The target is a bacterial toxin of the RelE/ParE family, from a type II toxin-antitoxin system: MKLEISDIAKENLKKFNKKDYTKIKEKLIYLCDNYEIIKDSKNITSLVNFSNFYRYRISSDIRAVFQIKDDKITILILKIGHRKDIYK

The starting binder is a nanobody: QLQLVESGGGLVQPGGSLRLSCEASGFTFDFSHMGWYRQAPGKQRELVAYISFSGSTNYADSVKGRFTISRDNAKNTVYLQMNSLRPEDTAIYYCAKLKVLPGILRPDYWGKGTPVTVSS

Modelled complex:
């Protein structure tokens, strides 16, 4: 899979401290490299109100929202945030 | 499109030094694991050095202490500094973008290669 980071997600990343930023990068690379293995795991949830949108658990408190683009090989990270804030 | 373009290879005497460069494009470089591989005539391609997205490094035993891998995320470039070169280092050197899967390190994309010859 290819990894793309949206402008919104890039702005979200700036708000994390160094430790969390490094963890987020590691987990997003892992998602991209291992998607076929983990797509049905408990760490990935389909978003019912949005077609082709998913939530990925990075840590106990950090989530990412991603889309698989129409080419079926690109993961686009739409936003990154704390669990309480990820939907708004 | 993803591209990896190596440069800096050539002919050098034993004990000499070379610096290889690999310029990357077409992917989010600072979210990548990168490596250098080499292939001598009649041999399989082998990992020489690896650098993670965060800058952690690993080396083949045959090159430890002589070679240094580094990256410059601002230039989308990976380097291999090769010192104290020996005739057995003669090979085509390939830059690779790597996947890290459970228990395995797998090249995903390759450069065209740059030849290195160590000879008198």

The site spans a target helix and a neighbouring strand. From the binder's CDR1 loop, Phe31 nestles among target Leu3, Ile5, Lys25, Leu28 and Ile29, while Asp30 pairs with target Lys25. Phe53 of CDR2 lies against the helix, and CDR3 meets its end around target Asp33.

All structures and binding effects here are computed predictions, and none is an experimental measurement. Each mutant is built from and compared with the incumbent, the best design so far.

Q: With His33→Trp, Leu98→Tyr and Lys99→Ser, would you expect a stronger or weaker binder?

A: Much weaker, by prediction. In the incumbent, Lys99 rests on target Asp33, His33 grazes target Ile29 and Asp33, and Leu98 makes no lasting contact. The mutant cannot be placed reliably, so the cause is unclear. The starting design stays.

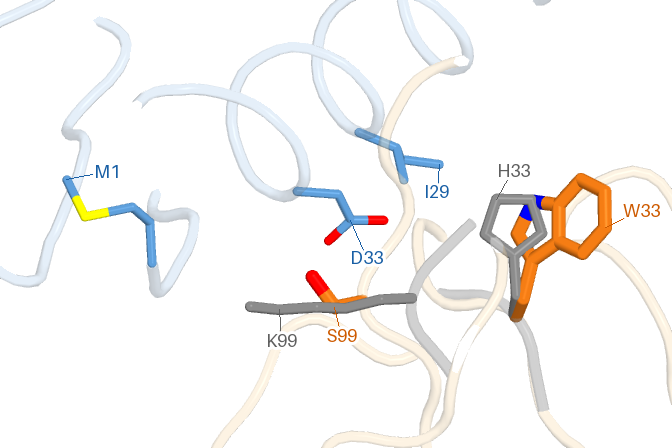
His33→Trp and Lys99→Ser overlaid on the earlier pose, with old side chains gray, new ones orange, and target Met1, Ile29 and Asp33 blue. Only one of the repeated predictions is pictured each time, with dashes for its possible hydrogen bonds; the text goes by what most predictions agree on, which may be fewer bonds.

Q: Can Phe31→Arg, Lys99→Ala and Pro102→Leu be regarded as beneficial?

A: No, they are predicted to be very detrimental, leaving no dependable pose. Arginine brings a charge to the largely greasy patch that holds binder Phe31, a plausible cost. However, the binder also gives up Lys99 and Pro102, which brushes target Tyr30 and Asn34.

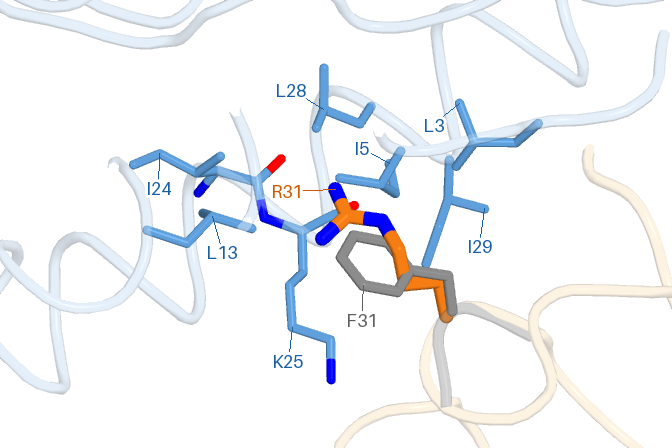
Phe31→Arg overlaid on the earlier pose, among target Leu3, Ile5, Lys25, Leu28 and Ile29.

Q: Do Phe31→Leu and Leu101→Lys weaken binding?

A: Yes, predicted binding falls sharply. Leucine is hydrophobic but may fill the patch less well than a flat ring. Binder Leu101 leans on target Asp33, where lysine could in principle form a salt bridge, but no trustworthy pose emerges to support that.

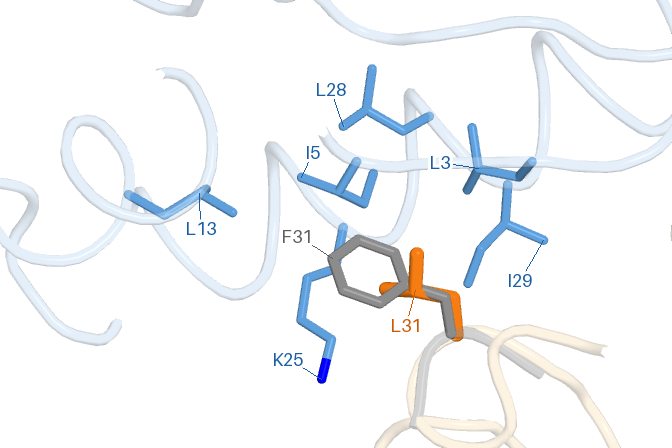
Phe31→Leu overlaid on the earlier pose, near target Leu3, Ile5, Leu28 and Ile29.

Q: Give a verdict on Gly26→Trp and Phe31→Gln: tighter, looser or the same?

A: Far looser, as modelled, with no settled placement. Binder Gly26 has no steady contact to lose, although replacing glycine can restrict a loop. Glutamine offers a polar amide to the target's hydrocarbon side chains, probably a poor exchange for phenylalanine.

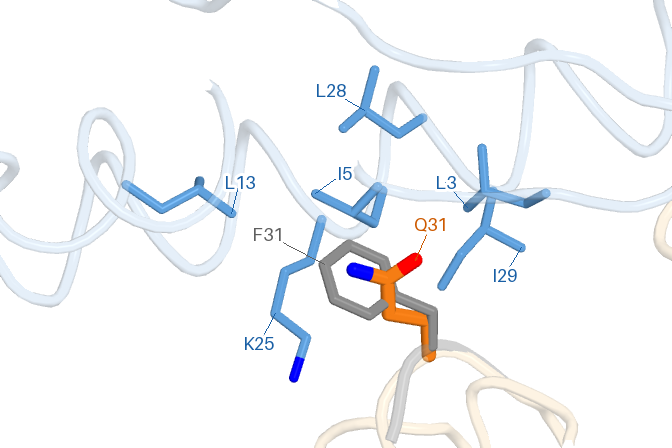
Phe31→Gln overlaid on the earlier pose, beside target Leu3, Ile5, Leu13 and Leu28.

Q: Is the effect of Gly26→Tyr, Phe31→Gln and Leu101→Arg on affinity positive, negative or null?

A: Strongly negative in the prediction. The pose is again uncertain, despite a positive charge at a position facing target Asp33. Glutamine at binder position 31 is a suspect shared with the previous mutant, but both also remove Gly26.

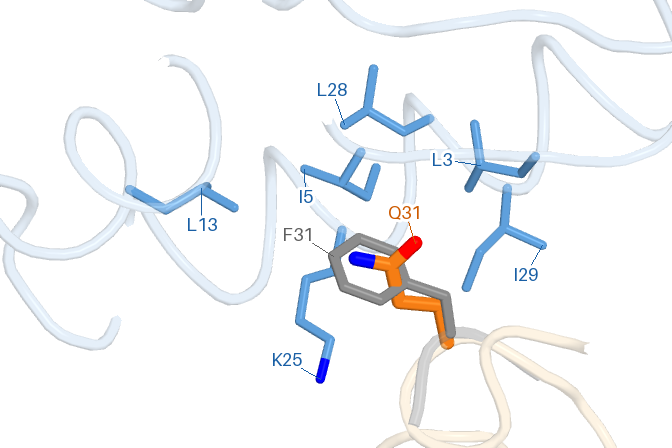
Phe31→Gln overlaid on the earlier pose, facing target Leu3, Ile5, Lys25 and Ile29.

Q: Would Phe31→Trp and Lys99→Asn make a stronger or weaker binder?

A: Weaker, though the predicted drop is smaller than those so far. Tryptophan keeps an aromatic face for the hydrophobic patch but may be too bulky, while asparagine removes a positive charge beside target Asp33. With the pose in doubt, both explanations are tentative.

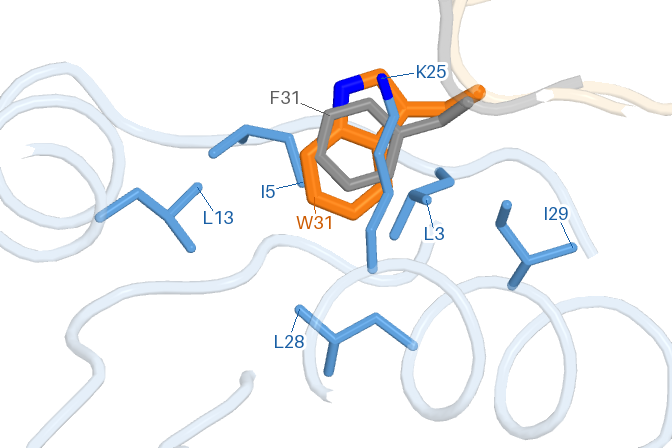
Phe31→Trp with target Leu3, Ile5, Leu13, Lys25, Leu28 and Ile29.

Q: Are Gly26→Met, Val100→Tyr and Leu101→Phe beneficial for engaging the target?

A: No, the computed effect is severely detrimental. Binder Val100 hydrogen-bonds through its backbone to target Asp33 and Asn34, with Leu101 alongside. Adjacent aromatic rings might disturb that close approach, though there is no credible structure to check.

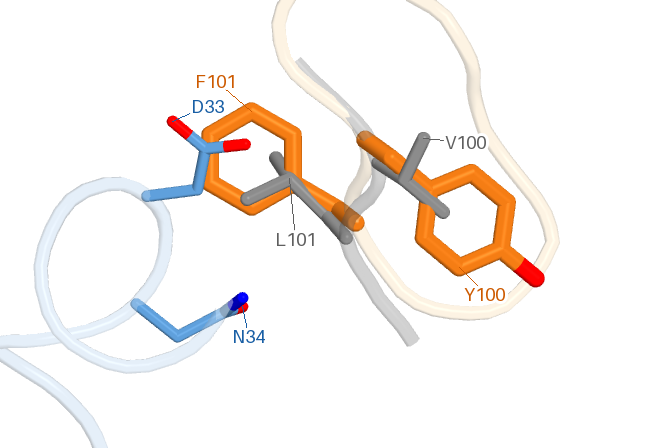
Val100→Tyr and Leu101→Phe beside target Asp33 and Asn34.

Q: Do Thr28→Phe, Phe31→Ser and Leu101→His weaken binding?

A: Yes, greatly, according to the prediction, and the pose is unresolved. Binder Thr28 hydrogen-bonds to the backbone of target Leu3, which a phenylalanine side chain cannot do. Small, polar serine would probably leave the hydrophobic patch underfilled, and histidine alters the surface against target Asp33.

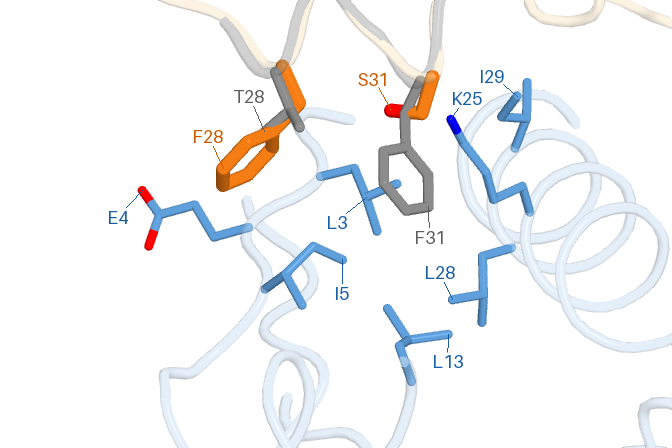
Phe31→Ser and Thr28→Phe overlaid on the earlier pose, near target Leu3, Glu4, Ile5 and Leu28.

Q: What is your verdict on Asp30→Gln, Phe53→His and Pro102→Gln: tighter, looser or the same?

A: Much looser, by computation, with no reliable placement. Neutral glutamine cannot keep binder Asp30's salt bridge to target Lys25. Histidine is smaller and more polar than Phe53, so it may cover target Thr22, Lys25, Glu26 and Ile29 less well. The starting design is still the incumbent.

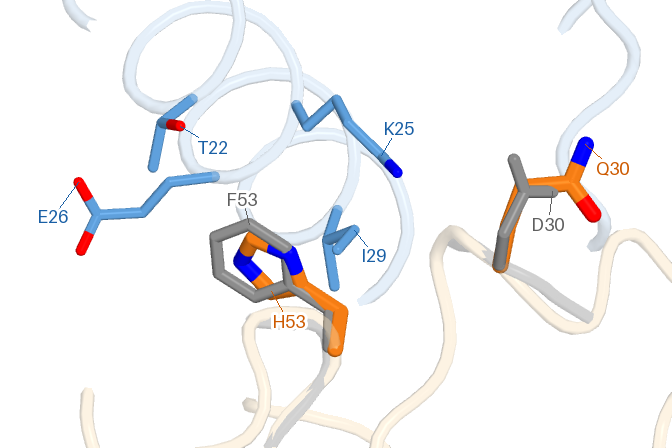
Phe53→His and Asp30→Gln overlaid on the earlier pose, against target Thr22, Lys25, Glu26 and Ile29.

Q: Is the effect of Ser54→Asn and Val100→Lys positive, negative or null?

A: Positive: predicted binding improves, and both mutations are carried forward. Binder position 54 has no steady contact before or after. Lys100 keeps valine's backbone hydrogen bonds to target Asp33 and Asn34, and elsewhere binder Thr28 now sits against target Ile5. A positive charge near the acidic Asp33 may help, but no salt bridge appears there, and neither mutation can be credited alone.

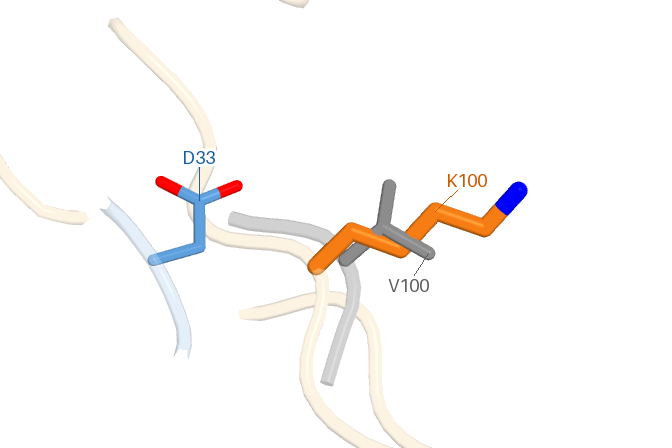
Val100→Lys beside target Asp33.

Q: After Lys100→Asn, Leu101→Pro and Pro102→Leu, would you call the binder stronger or weaker?

A: Far weaker than the new incumbent, as predicted. Binder Leu101 and Pro102 only skim the target, but they adjoin Lys100 and its backbone bonds to target Asp33 and Asn34. Moving a rigid proline one place along could reshape this stretch, although the mutant's pose is too uncertain to tell.

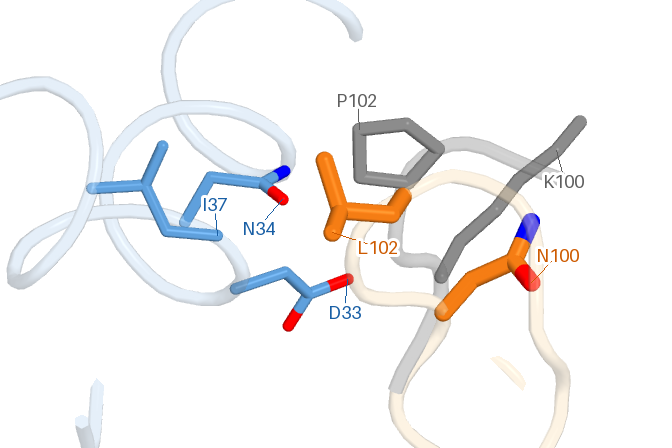
Lys100→Asn and Pro102→Leu near target Asp33, Asn34 and Ile37.

Q: Can His33→Ser, Lys99→Tyr and Ile104→Thr be considered beneficial?

A: No, they are modelled as highly detrimental, with no convincing pose. Binder Lys99 and, more faintly, His33 both touch target Asp33, so replacing them together may leave that carboxylate poorly partnered. Binder Ile104 has no regular contact, and its part is unexplained.

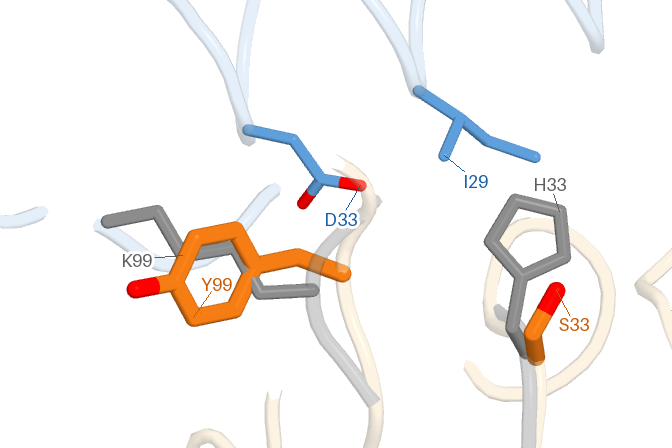
Lys99→Tyr and His33→Ser overlaid on the earlier pose, by target Ile29 and Asp33.

Q: Do Asp30→Glu and Phe53→Tyr weaken binding?

A: Yes, they are predicted to, so the incumbent stays. The longer Glu30 keeps the salt bridge and backbone hydrogen bond to target Lys25 and adds a hydrogen bond to target Tyr21. Binder Tyr53 still covers target Lys25, Glu26 and Ile29 but loses Thr22. These contacts do not clearly explain the decline; an added hydrogen bond is no guarantee of improvement.

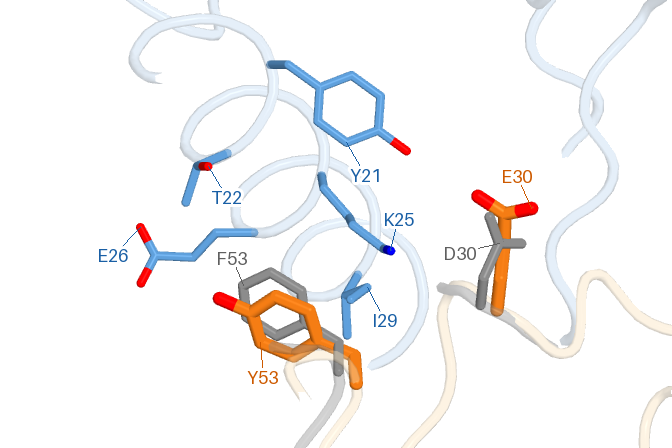
Phe53→Tyr and Asp30→Glu with target Tyr21, Thr22, Lys25, Glu26 and Ile29.

Q: Give a verdict on Phe53→Tyr, Lys99→Tyr and Pro102→Leu: tighter, looser or the same?

A: Far tighter in the prediction, making this the new incumbent. The binder shifts its pose. Tyr99 lies against target Met1 and Lys2, whereas lysine rested on Asp33. Leu102 presses on target Glu36, whereas proline merely grazed Asn34 and Ile37. Tyr53 holds target Lys25, Glu26 and Ile29 while releasing Thr22.

CDR1 adjusts too. Binder Asp30 hydrogen-bonds to target Tyr21, Phe31 trades target Leu28 for Tyr21, and His33 hydrogen-bonds to target Asp33. Thr28's bond to the target Leu3 backbone and Asp30's backbone bond to target Lys25 are lost.

Each of these mutations has already appeared in a losing mutant. Their value therefore seems to depend on their company, perhaps because together they support the shifted pose.

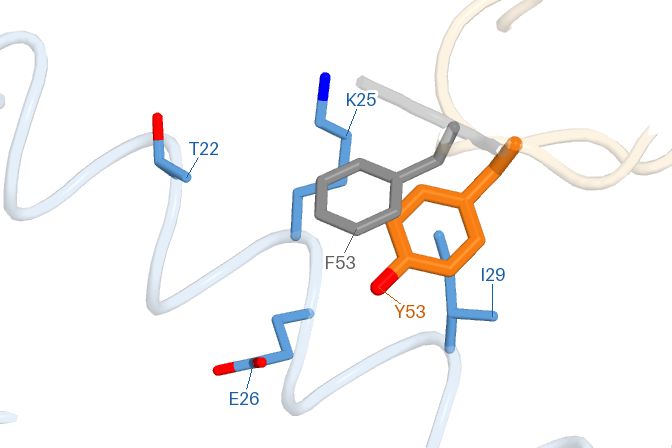
Phe53→Tyr against target Thr22, Lys25, Glu26 and Ile29.

Q: Is the effect of Asp30→Glu, Tyr99→Phe and Leu101→Pro on affinity positive, negative or null?

A: Heavily negative, as computed. The pose moves, and Glu30 has a backbone hydrogen bond to target Lys25 in place of the salt bridge and the Tyr21 bond. Phe99 leaves target Met1 and Lys2 for Asp33. Where Leu101 packed against target Met1 and Ile73, proline just brushes Asp33 and Asn34, and binder Lys100 loses its backbone pairing with target Met1. Binder residues 26 to 28 gain contacts with target Lys2 and Leu3, apparently too little compensation.

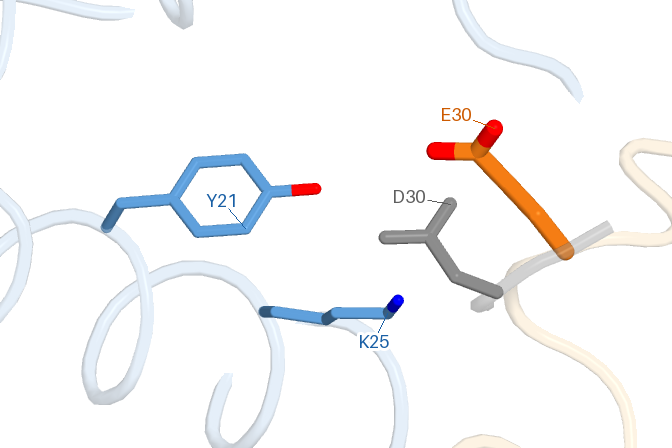
Asp30→Glu beside target Tyr21 and Lys25.

Q: Would Asp30→Asn, Tyr53→His and Tyr99→Ala give a stronger or weaker binder?

A: A much weaker one is predicted, with no secure pose. Asparagine lacks the charge that pairs with target Lys25, histidine offers the helix a smaller ring, and alanine has little surface for target Met1 and Lys2. Any of these could contribute.

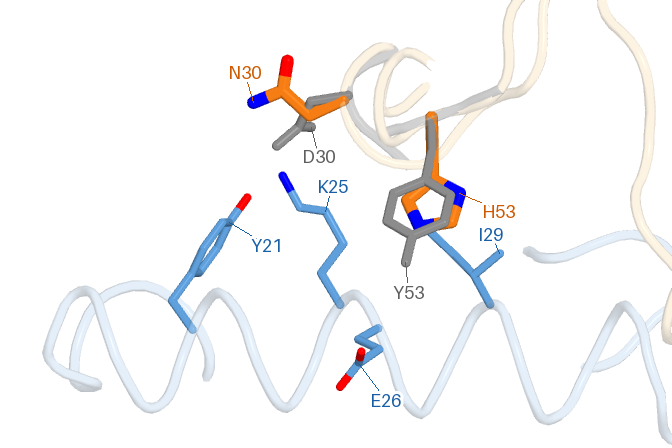
Tyr53→His and Asp30→Asn overlaid on the earlier pose, near target Tyr21, Lys25, Glu26 and Ile29.

Q: Can Tyr53→Phe, Tyr99→Glu and Gly103→Glu be regarded as beneficial?

A: No, they are expected to be very detrimental. In an altered pose, Glu99 sits near target Asp33, where like charges probably repel. Gly103's backbone hydrogen bond to target Glu36 disappears, and Glu103 finds no steady partner. Binder Phe53 regains target Thr22, and Thr28 swaps packing on target Ile5 for its old bond to Leu3, but Asp30 loses its Tyr21 bond and Lys25 salt bridge.

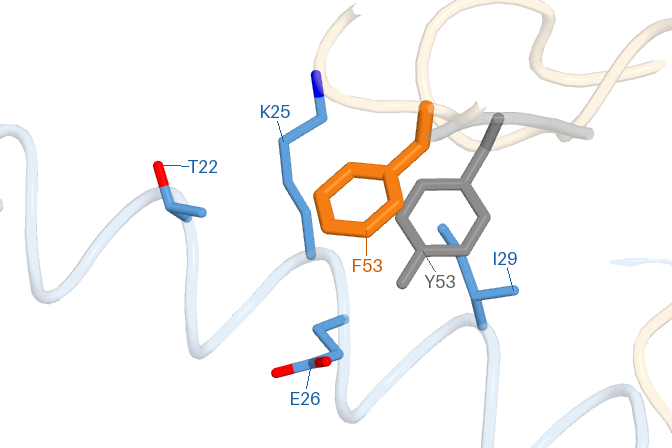
Tyr53→Phe with target Thr22, Lys25, Glu26 and Ile29.

The best design carries Phe53→Tyr, Ser54→Asn, Lys99→Tyr, Val100→Lys and Pro102→Leu. Its interface is confidently modelled, and it is predicted to bind far better than the start: QLQLVESGGGLVQPGGSLRLSCEASGFTFDFSHMGWYRQAPGKQRELVAYISYNGSTNYADSVKGRFTISRDNAKNTVYLQMNSLRPEDTAIYYCAKLYKLLGILRPDYWGKGTPVTVSS

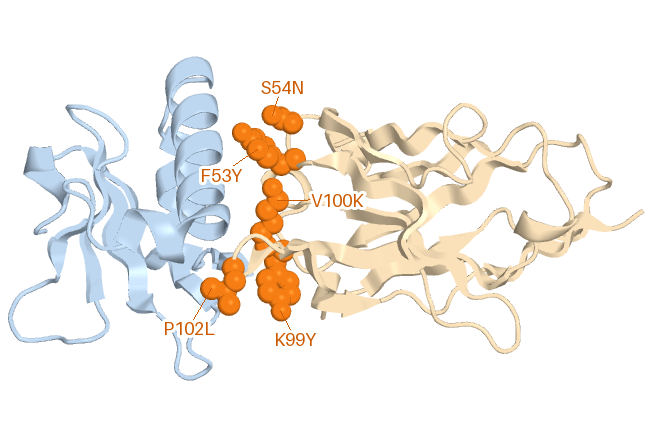
The final complex, with the target pale blue, the binder pale orange and side chains changed from the start as orange spheres.

For this target, the predictions favor phenylalanine at binder position 31, against target Leu3, Ile5, Tyr21, Lys25 and Ile29. Beside it, they favor a short acid, Asp30, for target Tyr21 and Lys25, and an aromatic ring at 53 along the helix, tyrosine in the best design. Binder Thr28 and His33 add contacts with target Ile5 and Asp33, respectively.

In CDR3, the favored arrangement puts Tyr99 on target Met1 and Lys2, hydrophobic Leu101 on Met1 and Ile73, and Leu102 on Glu36. The backbones of binder Lys100 and Gly103 bond to target Met1 and Glu36, respectively, and binder Asp108 forms a salt bridge with target Lys2.

The predictions argue against replacing binder Phe31, lengthening or neutralizing Asp30, and placing histidine at 53, proline at 101 or acids at 99 and 103. Every mutation was tested alongside others, so these preferences are inferences from combinations.